# Side-chain replacements in an antibody Fv against a plasmid stabilization protein

The starting design was an antibody Fv modelled against a plasmid stabilization protein from Campylobacterales.

Target sequence: MKIVYEEHFVKSLKNILSYIALDKKSAAKTFKSKLITHIGQIPNNPKMYKKSFYSNDETYRDMAFQGYTVTYKIEQTEIKILEIFKWQDK

Starting design: VH: EVQLVQSGAEVKKPGESLKISCKGSGYTSTNDYIAWVRQMPGKGLEWMGMIDLANLMARYSPSFQGQVTISADKSITTAYLQWSSLKASDTAMYYCARILHDDDDFGIYWGQGTLVTVSS VL: DIVMTQTPLSSPVTLGQPASISCRSSQSKNSYGQDIQVSWLQQRPGQPPRLLIYKNSNRFSGVPDRFSGSGAGTDFTLKISRVEAEDVGVYYCMQMSKYPPTFGGGTKVEIK

The predicted pose of the binder on its target:
């Protein structure tokens, strides 16, 4: 399975990385590297993360990562990475 | 059977803090969310936010972001809604709801409500 | 946010006659291009809400078969085939397809 990053995810990720980089540029690079590594595991077990809250379709999944949710769709030949957004911690 | 029991009615003054609770039975710590919903007197339902019981992270509706805090304690299967400084406009009924949204299952299970009255 | 608009605001109905409640969403798709799906809630006087219908047309466990839901796109309907005294209350449509979940304004069903 191939991983495809959708436009909305890419835009959202850029905004998140810019926010992190205001505090510390190396933290933004580490966040991106670890995030991409975690996303890279999805093809090995596409249903490893829970069904998405935002869809009644079980092929939509939500991966939790460092206070963010990454929503992805399982398709026959690819994993589409759709969105990333932040959960408030408290 | 899933049951949600909320803390009792509250009468408060503006500026006071408040933390109300929603205790569940039969919780699993995995695919469940607890939502908070406000109903102002004589008005409809408003989504305030929810907490994911797996990771204890909350997400708020924009109207309530920064106005309240949603939290949970998994050890006693209890979710909380909390104000640091109440306003008279916070007078309302507050419901918690357990949302089951699993691969094959869907459900919304409601607590009995907690009436919060804020008046001088 | 997706706006859910309910009509009518009030539905006085003769006992044993049908009632029909409409809900319109401000958009037909969520952020992923999927169709919006609607749940229906009943709130009897002095009680918390209760789930009736989910995914447009599925009756929740314990809900009588006189309640049915239908719709697609932006237009959704709850029908009560024969209204009973216990059906008095306010009915809300709800979407959870796009965060935040949003409710319609409610429709009061009452016996005339």
């Amino acid at each position: 399975m191939k991983i495809v990053y959708e436009e909305h995810f890419v835009k959202s990720l850029k905004n998140i990385l810019s926010y992190i980089a205001l505090d510390k540029k190396s933290a933004a690079k580490t966040f991106k590297s670890k995030l991409i590594t975690h996303i890279g595991q999805i093809p090995n077990n596409p249903k490893m993360y829970k069904k998405s809250f935002y869809s009644n379709d079980e092929t939509y999944r939500d991966m939790a990562f460092q206070g963010y949710t990454v929503t992805y769709k399982i398709e026959q030949t690819e994993i589409k990475i759709l969105e990333i957004f932040k959960w408030q911690d408290k | 059977e899933v049951q949600l029991v909320q803390s009792g009615a509250e009468v408060k003054k503006p500026g006071e803090s408040l933390k109300i609770s929603c205790k569940g039975s039969g919780y699993t710590s995995t695919n469940d969310y607890i939502a908070w919903v406000r109903q102002m007197p004589g008005k409809g339902l408003e989504w305030m936010g929810m907490i994911d019981l797996a990771n204890l992270m909350a997400r708020y509706s924009p109207s309530f972001q920064g106005q309240v805090t949603i939290s949970a304690d998994k050890s006693i299967t209890t979710a909380y809604l909390q104000w640091s400084s109440l306003k008279a406009s916070d007078t309302a009924m507050y419901y918690c709801a357990r949302i089951l949204h699993d691969d094959d299952d869907f459900g919304i299970y409601w607590g009995q409500g907690t009436l919060v009255t804020v008046s001088s | 946010d997706i706006v859910m608009t309910q009509t009518p605001l009030s539905s006085p109905v003769t006992l044993g006659q049908p009632a029909s409640i409409s809900c319109r969403s401000s958009q037909s798709k969520n952020s992923y291009g999927q169709d919006i799906q609607v749940s229906w809630l009943q709130q009897r006087p002095g009680q918390p809400p209760r789930l009736l219908i989910y995914k447009n047309s599925n009756r929740f466990s314990g809900v009588p078969d006189r309640f049915s839901g239908s719709g697609a796109g932006t237009d959704f309907t709850l029908k009560i085939s024969r209204v009973e005294a216990e059906d008095v209350g306010v009915y809300y449509c709800m979407q959870m397809s796009k965060y935040p979940p949003t409710f319609g304004g409610g429709t009061k069903v009452e016996i005339k």

All structures and effects on binding here are computational predictions, presumably reasonable but not measured. Numbering is sequential along each chain; H: and L: mark the binder's heavy and light chains, and unprefixed residues belong to the target.

The Fv sat over the target loop from K50 to E58. Side chains including H:Y33, H:M50, H:I99 and L:M96 surrounded F53, while the light chain met Y54, S55 and N56. The heavy chain formed salt bridges with K50 and R61, and its CDR-H2 leaned on the helical residue W87.

1. L:Q34R/L:M96A/L:S97F altered two light-chain loops. L:Q34 had hydrogen-bonded to S55 and touched Y60, L:M96 had rested against F53, and L:S97 had grazed Y54. Modelled with the target, this variant seemed a weaker binder than the starting design. It had no reliable placement, so contacts could not explain the loss.

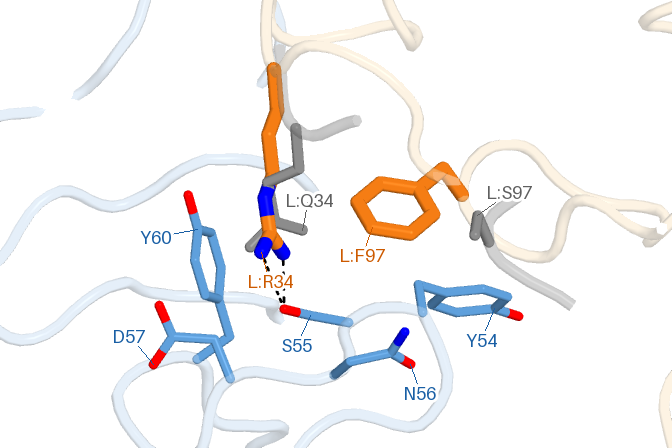
L:Q34R/L:S97F near Y54, S55 and Y60, with old side chains gray, new ones orange and target residues blue. The close-ups each come from a single predicted structure, whose polar contacts are dashed; only those that persist from model to model count as bonds in the text.

2. H:D103S/L:Q34R paired the same CDR-L1 replacement with one in CDR-H3, where H:D103 had formed a salt bridge with R61 close to the like-charged E58. Once both were in the sequence, predicted affinity was lower. No dependable pose emerged; losing the R61 pairing or disturbing the S55 hydrogen bond could have been responsible.

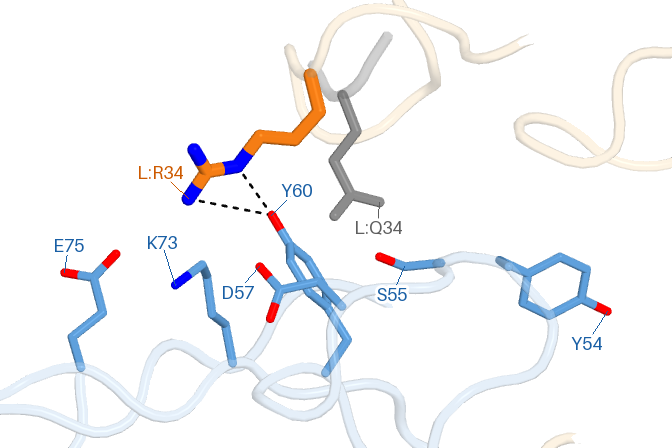
L:Q34R near S55, D57 and Y60.

3. H:M50F/H:R59W/L:Q34M replaced H:M50, which had touched F53 and W87; H:R59, which had hydrogen-bonded to Y54 and lain against F85 and W87; and L:Q34, the partner of S55. In this variant, the computed interaction was weakened. Its position was uncertain, leaving crowding by the new CDR-H2 rings and loss of the glutamine amide as conjectures.

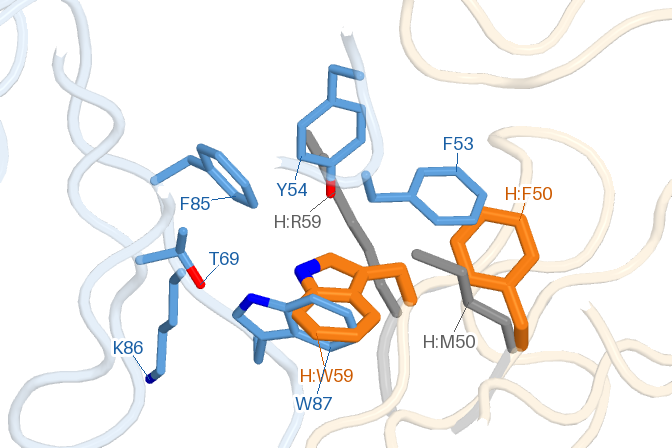
H:M50F/H:R59W overlaid on the parent's pose, near F53, Y54 and W87.

4. H:D52N/H:D103T/L:S97K changed the aspartates paired with K50 and R61, along with the serine near Y54. When it was tried, binding dropped, according to the model. No trustworthy complex resulted. Removing two acids and adding a lysine plausibly suited these basic target residues poorly. The starting design remained the parent sequence.

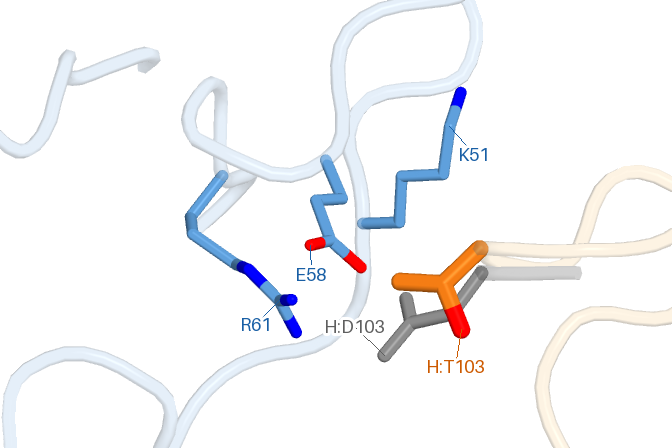
H:D103T overlaid on the parent's pose, near K51, E58 and R61.

5. L:Y99D replaced a CDR-L3 tyrosine that had packed against Y54. When the binder took it on, predicted engagement was greatly enhanced. The aspartate kept that contact and added a hydrogen bond to Y54, while H:R59 lost its own; L:Y32 also settled against Y54 and S55. A short polar partner apparently suited Y54 better than a second ring. This variant became the parent sequence.

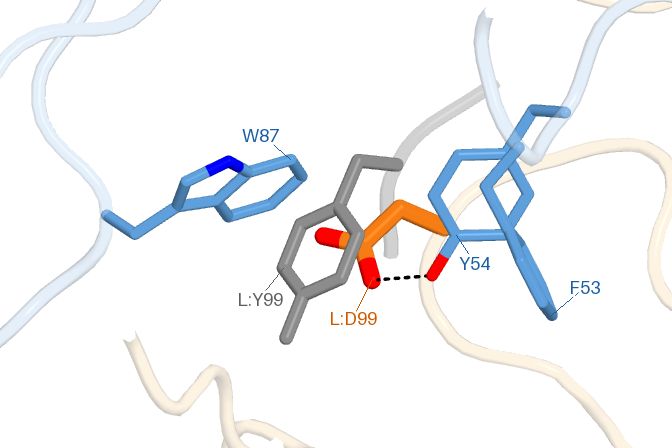
L:Y99D near F53, Y54 and W87.

6. H:N31D/H:R59Y/L:K98R changed residues that had, respectively, brushed K50, packed against W87 and brushed Y54. The prediction was better binding. H:D31, in CDR-H1, gained a backbone hydrogen bond to K50, and the other two positions kept their contacts. An acid near that lysine may have helped, but no replacement was isolated. All three entered the parent sequence.

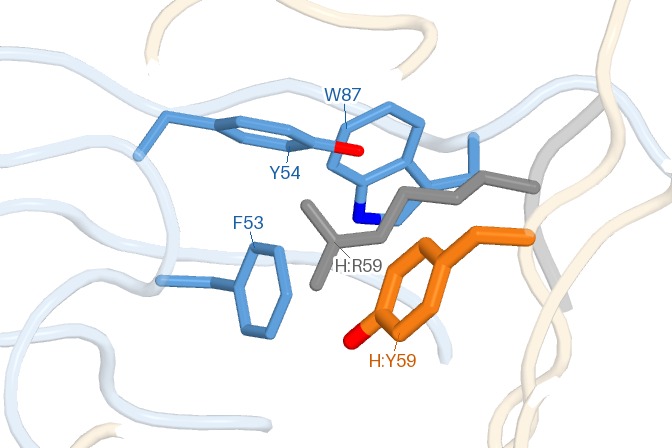
H:R59Y near F53, Y54 and W87.

7. H:N55L/L:D99Y replaced a CDR-H2 asparagine lying against A64 and the aspartate bonded to Y54. In the modelled complex, this variant appeared a far weaker binder than its parent. The leucine still touched A64, and the tyrosine touched Y54 and W87 but lacked the hydrogen bond. Given variant 5, L:D99Y was the likelier cause.

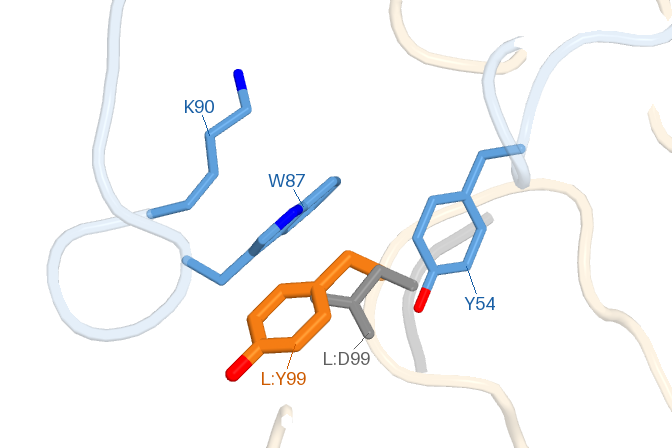
L:D99Y near Y54, W87 and K90.

8. H:D52E/H:D103I/L:Y32G altered the partners of K50 and R61, plus a CDR-L1 tyrosine spread across S52, Y54, S55 and Y60. With these in place, expected affinity was much lower. The Fv could not be placed with confidence. Losing the broad ring, removing one charge and lengthening another acid's reach could each have contributed.

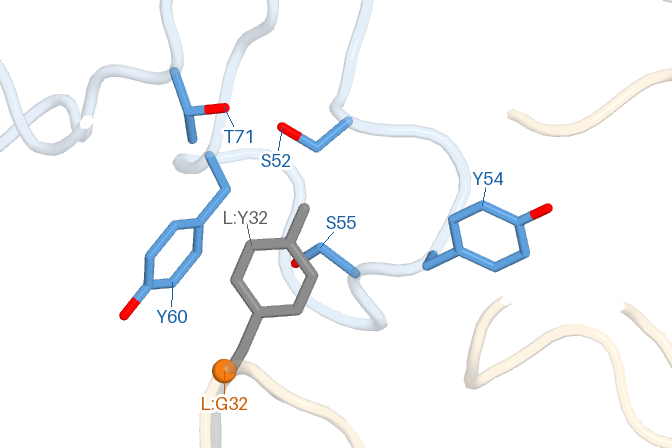
L:Y32G overlaid on the parent's pose, near S52, Y54, S55 and Y60.

9. H:Y59R/L:D99Y exchanged the tyrosine on W87 and the aspartate bonded to Y54. Here the predicted interaction was greatly weakened. H:R59 hydrogen-bonded to Y54 and the backbones of W87 and K90, whereas L:Y99 merely packed against Y54. The arginine's extra bonds apparently could not offset a tyrosine at L:99.

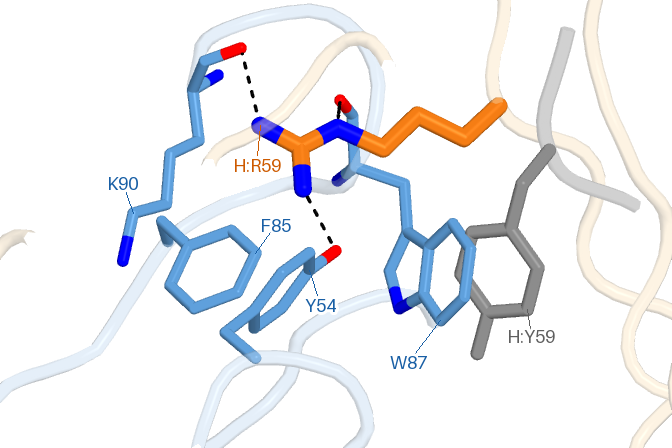
H:Y59R near Y54, W87 and K90.

10. L:D35T changed a CDR-L1 residue whose backbone had hydrogen-bonded to N56. Binding held roughly steady in the model. Threonine made the same bond, probably because a main-chain contact depends little on the side chain. The parent sequence was retained.

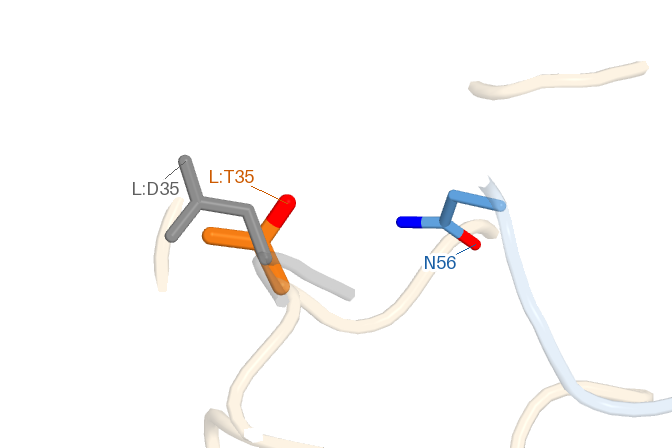
L:D35T beside N56.

11. H:D31R/H:Y59F/L:S97F replaced the aspartate whose backbone had bonded to K50, the tyrosine on W87, and a serine grazing Y54 and N56. With these replacements, predicted engagement was largely preserved. H:R31 only brushed K50, H:F59 stayed on W87, L:F97 packed against S55 and N56, and H:D102 gained a salt bridge with R61. Gains and losses may have cancelled, and none of the three was carried forward.

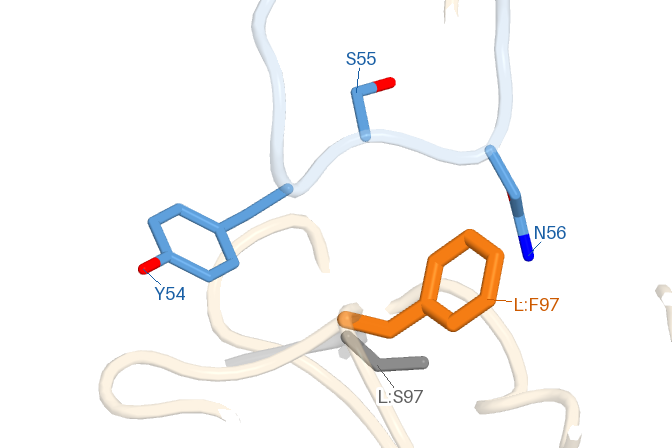
L:S97F near Y54, S55 and N56.

12. H:H101N/L:D99S changed a CDR-H3 histidine that had touched F53 and bonded to its backbone, together with the aspartate at Y54. The computed verdict was no clear difference. H:N101 instead touched K50 and bonded to the K51 backbone, while L:S99 kept the Y54 hydrogen bond. This suggested that L:99 needed a small hydrogen-bonding group more than a charge. The parent sequence stood.

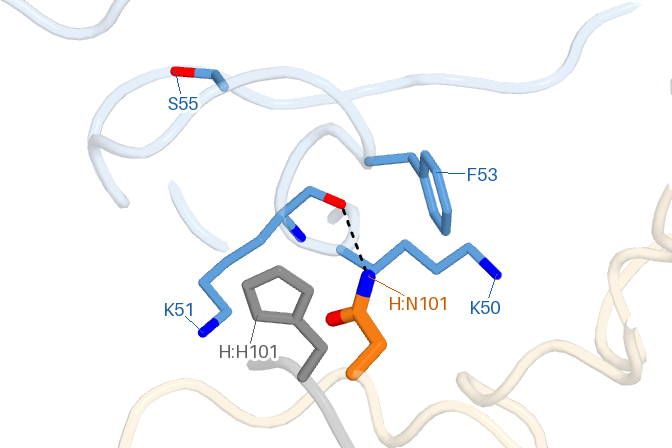
H:H101N near K50, K51 and F53.

13. H:Y59R/H:H101N/L:S31K altered the residues on W87 and F53, plus a CDR-L1 serine without a consistent target contact. Modelled in complex, this variant seemed about equal to its parent as a binder and was not kept. H:R59 stayed on W87, H:N101 bonded to the K51 backbone, and L:K31 formed a salt bridge with E83. L:Y32 lost contact with S52 and Y54, perhaps offsetting any gain.

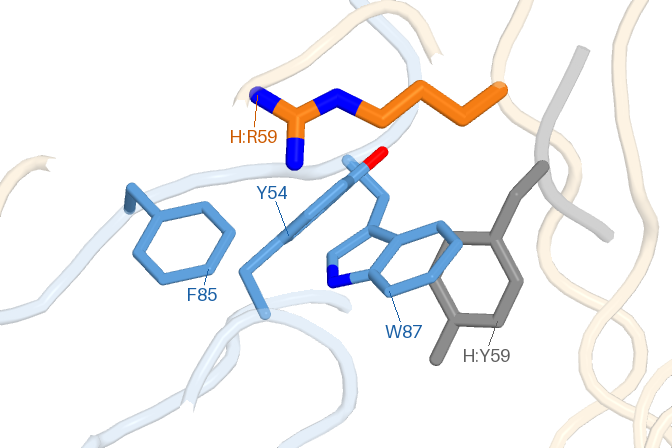
H:Y59R near Y54, F85 and W87.

14. H:A58T/H:Y59R changed neighbours in CDR-H2: the alanine had made no lasting contact in the parent, and the tyrosine had rested on W87. Once both were present, predicted affinity was higher. H:T58 grazed W87, H:R59 packed against it, and nearby H:M57 gained contacts with A64 and G67. The loop may have seated better, although neither replacement could be credited alone. This variant became the parent sequence.

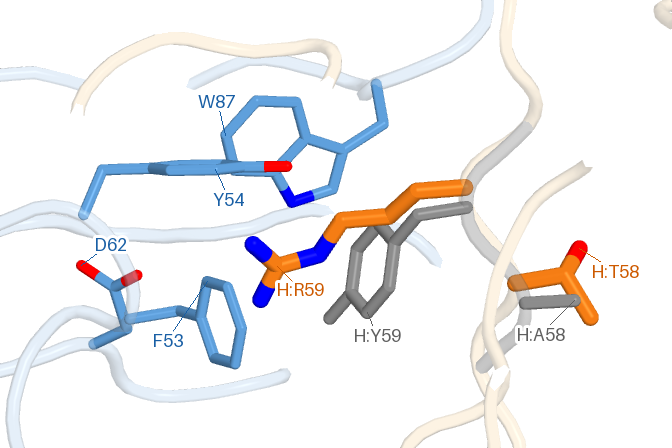
H:A58T/H:Y59R near F53, Y54, D62 and W87.

15. H:D102S/H:D103L/L:S97T replaced an aspartate brushing K51, the aspartate paired with R61, and the serine near Y54 and N56. In this variant, the modelled interaction was greatly weakened. No reliable pose was obtained, but taking two acids from CDR-H3 plausibly reduced its attraction to K51 and R61.

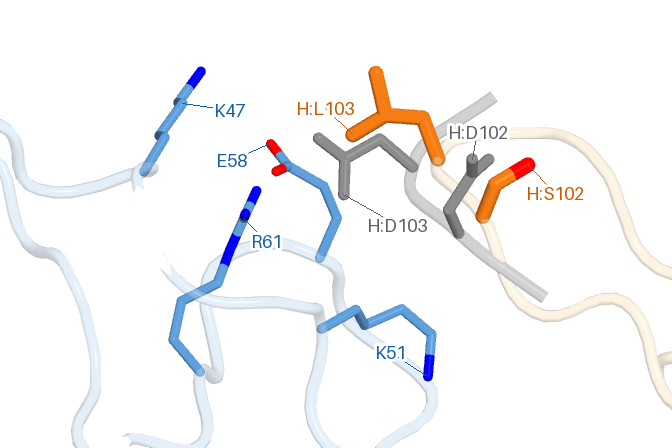
H:D102S/H:D103L near K51, E58 and R61.

The best design overall was variant 14, which differed from the start by H:N31D/H:A58T/L:K98R/L:Y99D, with H:59 back to arginine. It was predicted to bind far better than the starting design, and its interface was modelled with moderate confidence.

Final design: VH: EVQLVQSGAEVKKPGESLKISCKGSGYTSTDDYIAWVRQMPGKGLEWMGMIDLANLMTRYSPSFQGQVTISADKSITTAYLQWSSLKASDTAMYYCARILHDDDDFGIYWGQGTLVTVSS VL: DIVMTQTPLSSPVTLGQPASISCRSSQSKNSYGQDIQVSWLQQRPGQPPRLLIYKNSNRFSGVPDRFSGSGAGTDFTLKISRVEAEDVGVYYCMQMSRDPPTFGGGTKVEIK

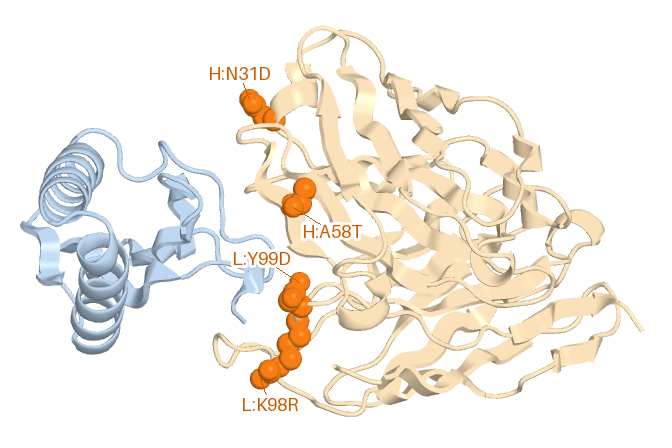
The final complex, with the target pale blue, the binder pale orange and side chains that differ from the start as orange spheres.

For this target, the predictions favored a binder that enclosed F53 with aromatic and aliphatic side chains (H:Y33, H:M50, H:I99 and L:M96) and offered Y54 a small hydrogen-bonding partner at L:99. The latter was the best-supported preference: aspartate brought a large predicted gain alone, and serine was tolerated alongside another replacement.

They also favored keeping aspartates at H:52 and H:103 for K50 and R61, glutamine at L:34 for S55, and tyrosine at L:32 across the loop, although these positions were only ever changed in combinations. H:59 was more permissive, with arginine, tyrosine and phenylalanine all packing against W87, and L:35 accepted threonine. The changes to avoid, on these predictions, were a tyrosine at L:99 and combinations that removed the acid facing R61 or the amide facing S55.